Biochemist: The target is a bacterial GIY-YIG domain-containing protein: MQNSWFYILKCSDDSFYCGCTSNLENRINEHKLGKFKGYTSARLPVKLVYSQEFSDIIDAISAERQIKKWSRKKKEALINGDFDLLHELAKCKNETASDNK

The starting binder is a nanobody, numbered sequentially along its chain: QVQLQESGGGLVQPGSSLRLSCAASGFTFSYSSMAWVRQAPGKGPEWVSSINFDGSKIWYATSVKGRFSISRDNPSKTLYLQMNSLRPEDSAVYYCARFDVLRLEDPFAYRGQGTQVTVSS

A model of the two together, with the target as the first chain:
């Protein structure tokens, strides 16, 4: 069974990068080596701080699209496993990530 | 297929300790954040504690902080909950769960059969 992954990296400037992949370990190593010119290669070192496996690639893509728009506070709640705070923050269903920075 | 199997529950007196275990299979345990959730009769599920994939971040509900300790052993694919100073209000079925970020209304729907902890004199 081939699985897919959503993941979050913490960058050297304390920002977060969200992505998805079919091979988590390989993708994380490529980011660490600066293989992708752009956001993470400009902000090395990076560290894996969250991941979730999905059996359907569409769910991993959906997670990436939704969660990259989340506010910093909501991403931190997810990363830290503060599920009471995360549940509280999810009650604002009519807001987008831009409203929560 | 994802399987979670909890064990280690029992009937104990107040002030006792128990250690719960959860055997995981069917997913990449070492890259998954895990949690313990409990459900007492007539109540909804209550989050107890969580631990991130490498164990570097740990959280507790205020009702158990200082008494319970979550840990994990990634090589053996096992999650643990050490419960000390048990109280009657800790009586519940305890579930090991994997967090599902796409189901924020019920993020711990993927859980095992549970293990019963009963604290009574």
């Amino acid at each position: 069974m081939q699985n897919s992954w959503f993941y979050i990296l913490k960058c050297s400037d304390d920002s977060f990068y969200c992505g998805c992949t079919s091979n988590l370990e390989n993708r994380i190593n490529e980011h660490k080596l600066g293989k992708f010119k752009g956001y993470t290669s400009a902000r090395l070192p990076v560290k894996l701080v969250y991941s979730q496996e999905f059996s359907d690639i569409i769910d991993a893509i959906s997670a990436e699209r939704q969660i990259k728009k989340w506010s910093r506070k909501k991403k931190e709640a997810l990363i830290n496993g503060d599920f009471d705070l995360l549940h509280e923050l999810a009650k604002c269903k009519n807001e987008t990530a831009s409203d929560n920075k | 297929q994802v399987q979670l199997q909890e064990s280690g529950g029992g009937l104990v007196q107040p002030g006792s300790s128990l250690r719960l275990s959860c055997a995981a299979s069917g997913f990449t345990f070492s890259y998954s954040s895990m949690a313990w959730v409990r459900q007492a009769p007539g109540k909804g599920p209550e989050w107890v504690s969580s631990i991130n994939f490498d164990g570097s971040k740990i959280w507790y509900a205020t009702s158990v902080k200082g008494r319970f300790s979550i840990s994990r052993d990634n090589p053996s694919k096992t999650l643990y909950l050490q419960m000390n100073s048990l109280r009657p209000e800790d009586s519940a079925v305890y579930y090991c769960a994997r967090f599902d970020v796409l189901r924020l209304e019920d993020p711990f729907a993927y859980r095992g059969q549970g293990t019963q902890v009963t604290v009574s004199s």

Structural biologist: Every structure and outcome here is a computed prediction, with nothing measured in a lab.

Biochemist: The first binder mutant has F to Y at position 27 and D to L at position 100. I only have budget for improved binding. Does it qualify?

Structural biologist: In CDR1, F27 grazes target E53; in CDR3, D100 hydrogen-bonds to target Q52. It doesn't qualify: predicted binding falls. No reliable pose emerges, though leucine's inability to keep that bond may contribute.

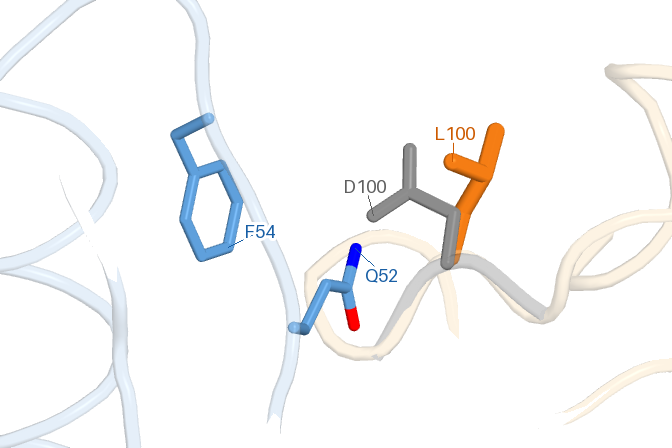
D to L at position 100, with the old side chain gray, the new orange, and target Q52 and F54 blue. Throughout, dashed lines are the polar contacts of just the one model drawn; the description keeps to bonds found in a majority of the models.

Biochemist: Is binding worse than the baseline's after S to M at position 33 and K to Y at position 57?

Structural biologist: S33 in CDR1 brushes target Y50; K57 in CDR2 skims target I79 and N80. No, predicted binding is similar, so the baseline stays. Methionine meets target Y50 and G81, and tyrosine covers V49, I79 and N80. Binder W59 loses target N80, perhaps offsetting those gains.

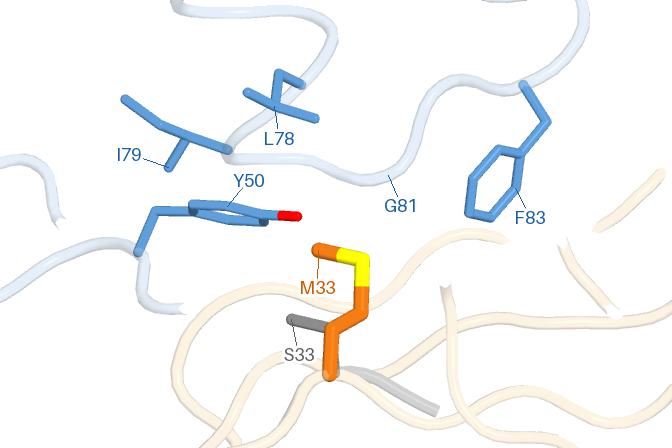
S to M at position 33, with target Y50 and G81.

Biochemist: Are S to T at position 50 and V to P at position 101 tolerated without affinity loss?

Structural biologist: S50 in CDR2 hydrogen-bonds to target G81's backbone and touches F83. V101 in CDR3 contacts target I67, W70 and L78, its backbone bonding to Q52. Yes, predicted affinity is about unchanged; neither is kept. Threonine disengages and proline meets target Y50 and L78, but a shifted pose lets binder L102's backbone bond to Q52, possibly compensating.

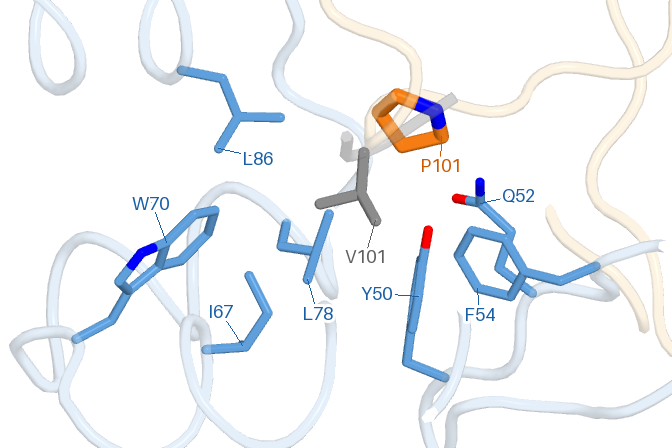
V to P at position 101, with target Y50, Q52 and L78.

Biochemist: Do F to R at position 53 and V to I at position 101 merit my budget?

Structural biologist: F53 in CDR2 rests on target L48 and V49, and V101 among hydrophobic helix residues. No, modelled binding drops. The pose is uncertain, so either added charge or added bulk could be responsible.

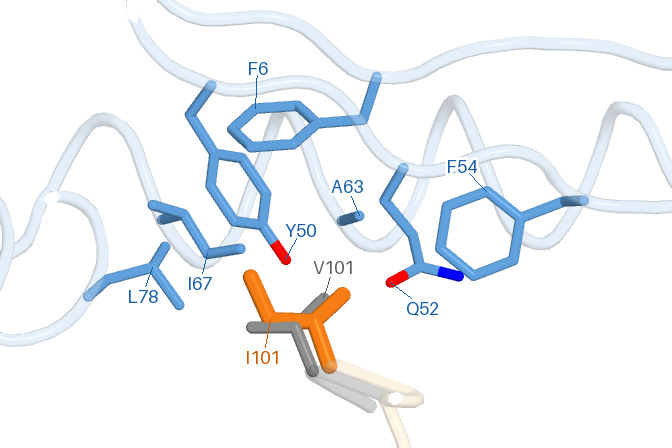
V to I at position 101, with target Q52, I67 and L78.

Biochemist: Is the binder worse with Y to L at position 31 and V to W at position 101?

Structural biologist: Y31 in CDR1 lies against target W5, L24 and L48, its backbone bonding to S51; V101 faces target I67 and W70. Yes, predicted binding is far worse. No dependable pose explains it, though tryptophan may be too large.

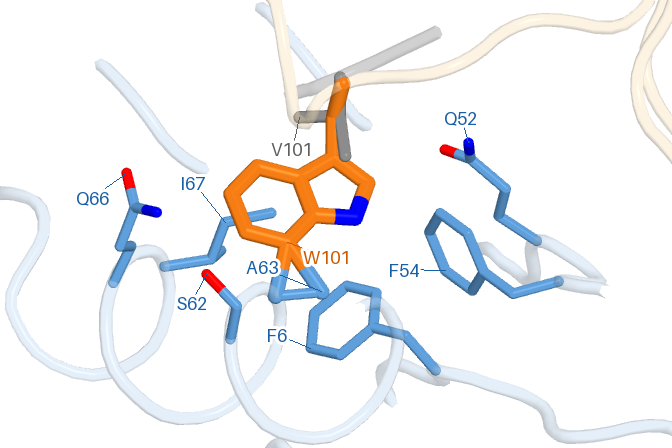
V to W at position 101, with target Q52, F54 and I67.

Biochemist: Does affinity survive T to E at position 28 and D to G at position 100?

Structural biologist: T28 in CDR1 touches target W5 and hydrogen-bonds to E53; D100 bonds to target Q52. No, computed affinity declines. The new contacts are unresolved, but glutamate might repel E53, and glycine might loosen CDR3.

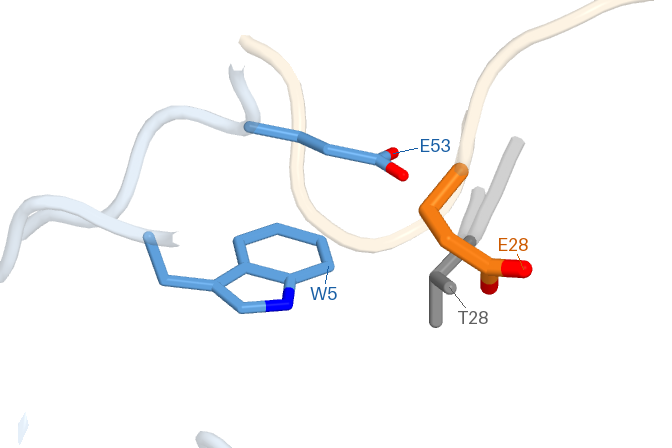
T to E at position 28, with target W5 and E53.

Biochemist: Should I fund D to I at position 100, L to Y at position 102 and F to M at position 108?

Structural biologist: These CDR3 residues respectively contact target Q52, a patch formed by F54, D59 and A63, and F83. No, predicted binding falls sharply. Without a trustworthy pose, I can't apportion blame.

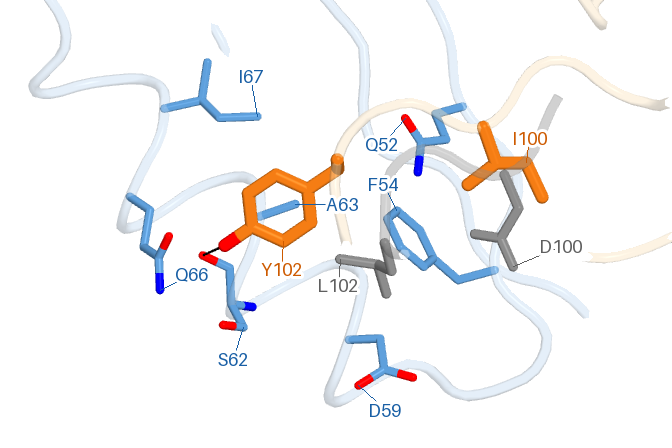
L to Y at position 102 and D to I at position 100, with target Q52, F54 and A63.

Biochemist: Does binding suffer with S to K at position 30 and K to Y at position 57?

Structural biologist: S30 in CDR1 has no stable partner, and K57 only skims target I79 and N80. No, predicted binding is far better, making this the baseline. Binder K30 forms a salt bridge with target E25, which also hydrogen-bonds to binder Y31. The new tyrosine spreads over target V49, I79 and N80. It brought no gain alongside methionine earlier, so lysine or this pairing probably matters.

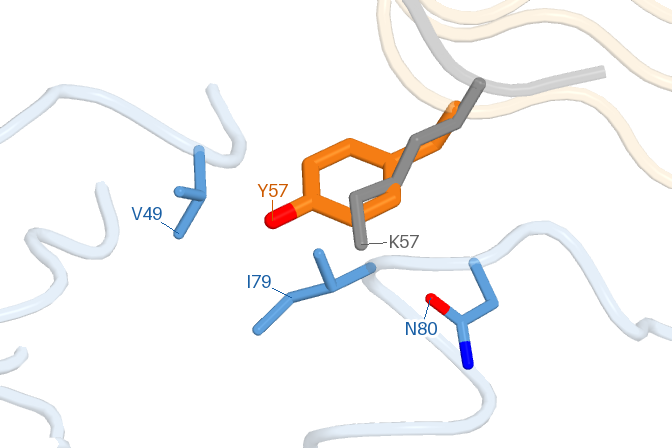
K to Y at position 57, with target V49, I79 and N80.

Biochemist: Are Y to N at position 57 and L to N at position 102 tolerated?

Structural biologist: Y57 covers that patch; L102 contacts target F54, D59 and A63. No, predicted affinity drops. Binder N57 hardly reaches the target, while N102 keeps target F54 and bonds to D59's backbone but loses A63. Small polar groups probably sacrifice hydrophobic burial.

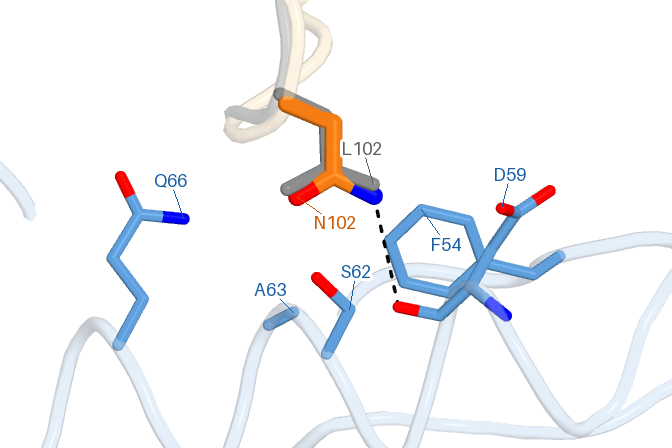
L to N at position 102, with target F54, D59 and A63.

Biochemist: Do A to E at position 35 and L to H at position 104 qualify for funding?

Structural biologist: A35 in CDR1 grazes target F83; L104 in CDR3 leans on target W70 and L86. They don't; modelled binding plunges. No clear pose results, but polar groups may suit these hydrophobic surroundings poorly.

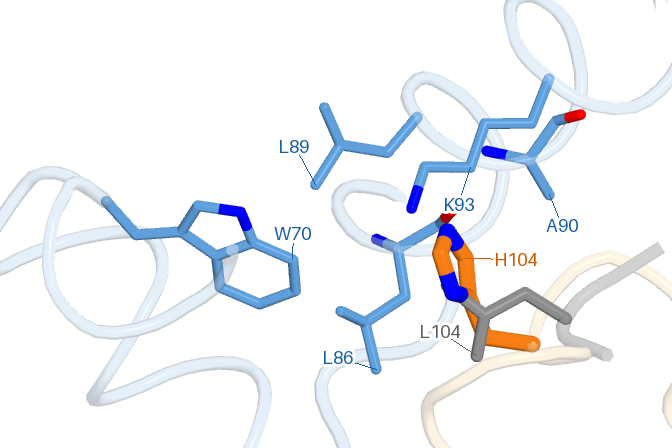
L to H at position 104, with target W70 and L86.

Biochemist: Is binding worse after S to E at position 56, F to Y at position 99 and D to V at position 100?

Structural biologist: S56 in CDR2 brushes target K47, F99 in CDR3 contacts target Y50, L78 and F83, and D100 bonds to target Q52. Yes, it is predicted to be much worse. Glutamate gains a salt bridge to K47 and tyrosine's backbone bonds to Q52, but valine loses aspartate's bond. Binder L102 and L104 also leave target F54 and W70, suggesting disturbed CDR3 packing outweighs the gains.

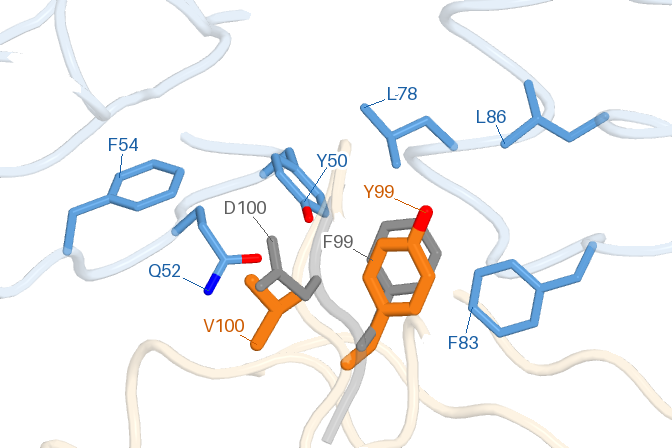
F to Y at position 99 and D to V at position 100, with target Q52, L78 and F83.

Biochemist: Can the binder tolerate Y to W at position 31 and F to H at position 53?

Structural biologist: Y31 touches target W5, L24 and L48 and bonds to E25 and S51; F53 covers target L48 and V49. Yes, predicted affinity even improves, giving a new baseline. Histidine keeps phenylalanine's partners, while tryptophan loses W5 and the E25 bond. Binder K30's salt bridge disappears too, but binder N52 gains a hydrogen bond to target V49's backbone. These contacts don't clearly explain the gain.

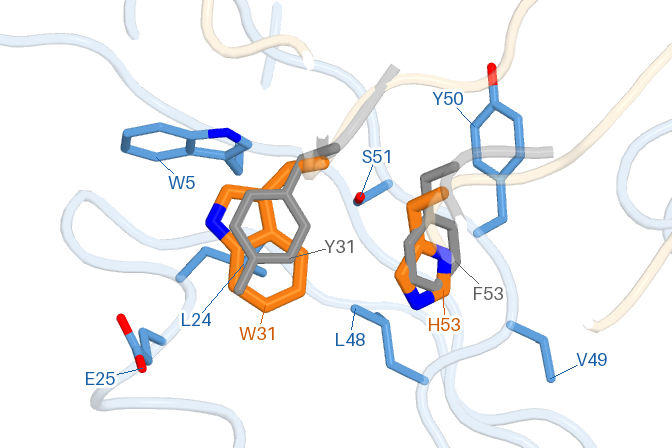
Y to W at position 31 and F to H at position 53, with target L24, L48 and V49.

Biochemist: Are Y to F at position 57, D to K at position 100 and L to P at position 104 worth funding?

Structural biologist: The old residues respectively meet the target's V49 patch, Q52, and W70 with L86. No, expected binding drops steeply. Placement is unreliable; charge reversal or proline's rigidity might disrupt CDR3.

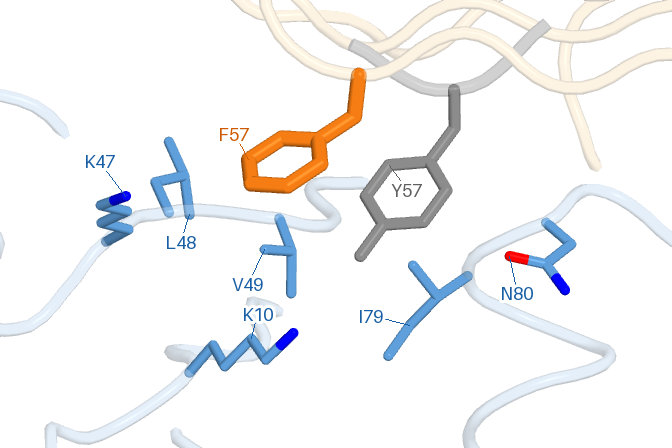
Y to F at position 57, with target V49, I79 and N80.

Biochemist: Do W to Y at position 31, S to M at position 33 and F to V at position 99 weaken binding?

Structural biologist: W31 contacts target L24, E25 and L48; S33 touches target Y50; F99 spans target Y50, L78, G81 and F83. No, predicted binding improves, and this becomes the baseline. Tyrosine regains target W5, valine keeps only F83, and methionine reaches Y50, G81 and F83. Methionine may fill space that phenylalanine vacates, though no substitution is isolated.

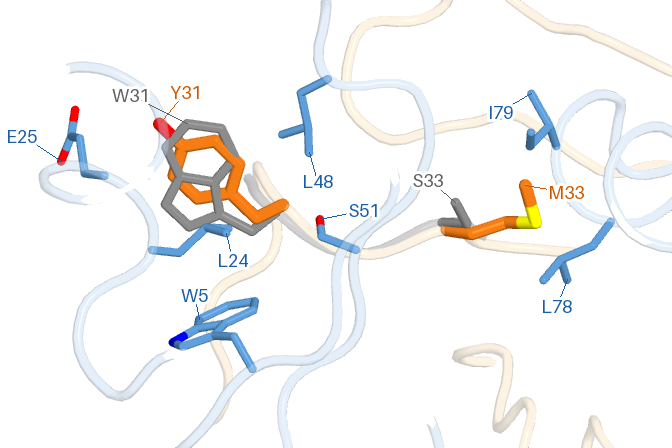
W to Y at position 31 and S to M at position 33, with target W5, L48 and L78.

Biochemist: Is affinity preserved with I to Q at position 58 and D to Y at position 100?

Structural biologist: I58 in CDR2 grazes target N80; D100 bonds to target Q52. No, much predicted affinity is lost. Glutamine finds no stable partner, and tyrosine lies against target Q52 and F54 without the bond. That loss may matter, as may binder Y57 leaving target V49 and I79.

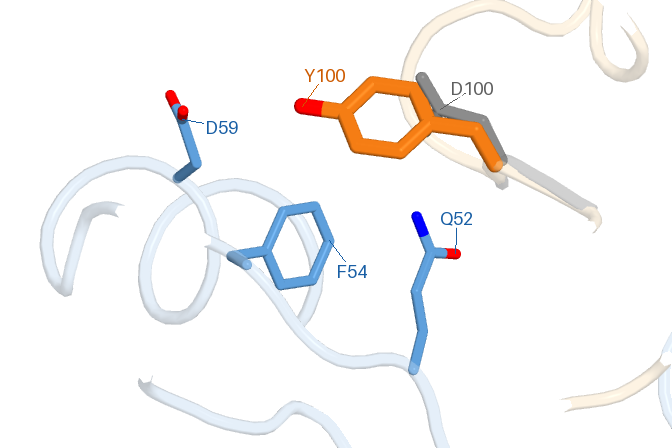
D to Y at position 100, with target Q52 and F54.

Biochemist: Do Y to K at position 57 and V to F at position 99 earn my budget?

Structural biologist: Y57 covers target V49, I79 and N80; V99 touches target F83. No, computed binding falls greatly. Lysine disengages, phenylalanine meets target L78 and L86, and binder M33 and S50 lose F83. Lost tyrosine packing and crowding around methionine are both plausible causes.

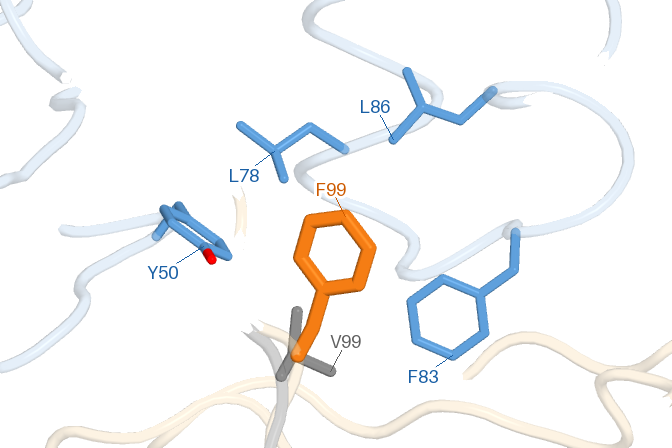
V to F at position 99, with target L78, F83 and L86.

Biochemist: Is the binder worse after W to Y at position 59 and V to F at position 101?

Structural biologist: W59 in CDR2 lines target N80, G81 and D82; V101 nestles among target Y50, Q52, I67, W70 and L78. Yes, predicted binding is far weaker. Tyrosine retains only D82. Phenylalanine loses the backbone bond to Q52 and moves toward target F83 and L86, suggesting it cannot fit valine's site.

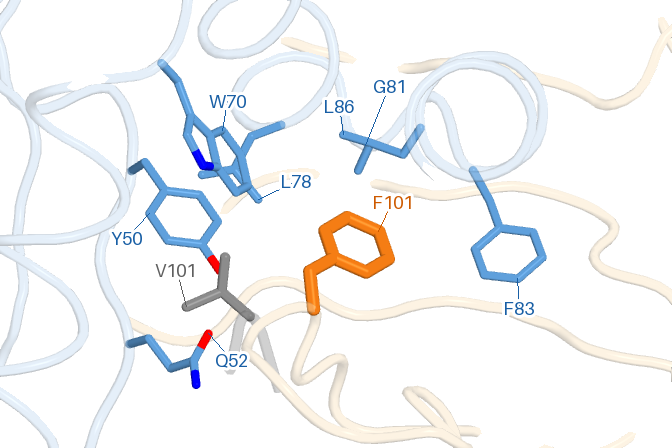
V to F at position 101, with target L78, F83 and L86.

Biochemist: Which design is best overall, and what does this target want?

Structural biologist: The current baseline, predicted to bind far better than the start, carries K30, M33, H53, Y57 and V99: QVQLQESGGGLVQPGSSLRLSCAASGFTFKYSMMAWVRQAPGKGPEWVSSINHDGSYIWYATSVKGRFSISRDNPSKTLYLQMNSLRPEDSAVYYCARVDVLRLEDPFAYRGQGTQVTVSS

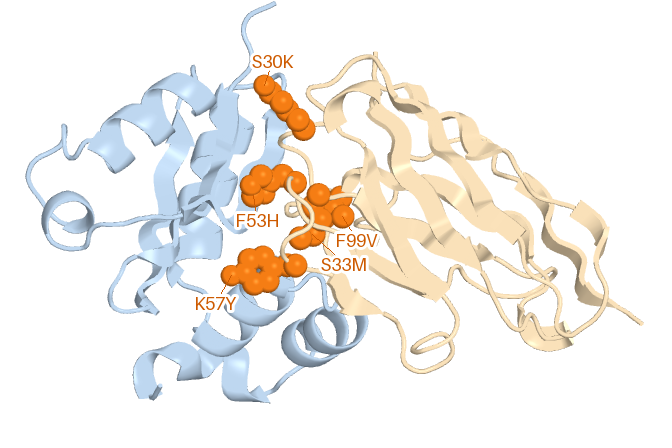
The final complex, with the target pale blue, the binder pale orange and side chains differing from the start as orange spheres.

Structural biologist: The predictions favor a CDR3 with D100 hydrogen-bonding to target Q52, compact V101, and hydrophobic L102 and L104 against the helices. Around target F83, they favor binder M33 paired with small V99, supported by S50, F108 and framework W47. Elsewhere on the binder, they favor rings at 31, 53, 57 and 59, and T28 bonding to target E53. K30 accompanies a large gain, although its salt bridge doesn't persist.

They disfavor large aromatics at 101, polar replacements for those leucines, and losing D100, which accompanies weaker predicted binding every time. Because the substitutions come in groups, each preference remains an inference.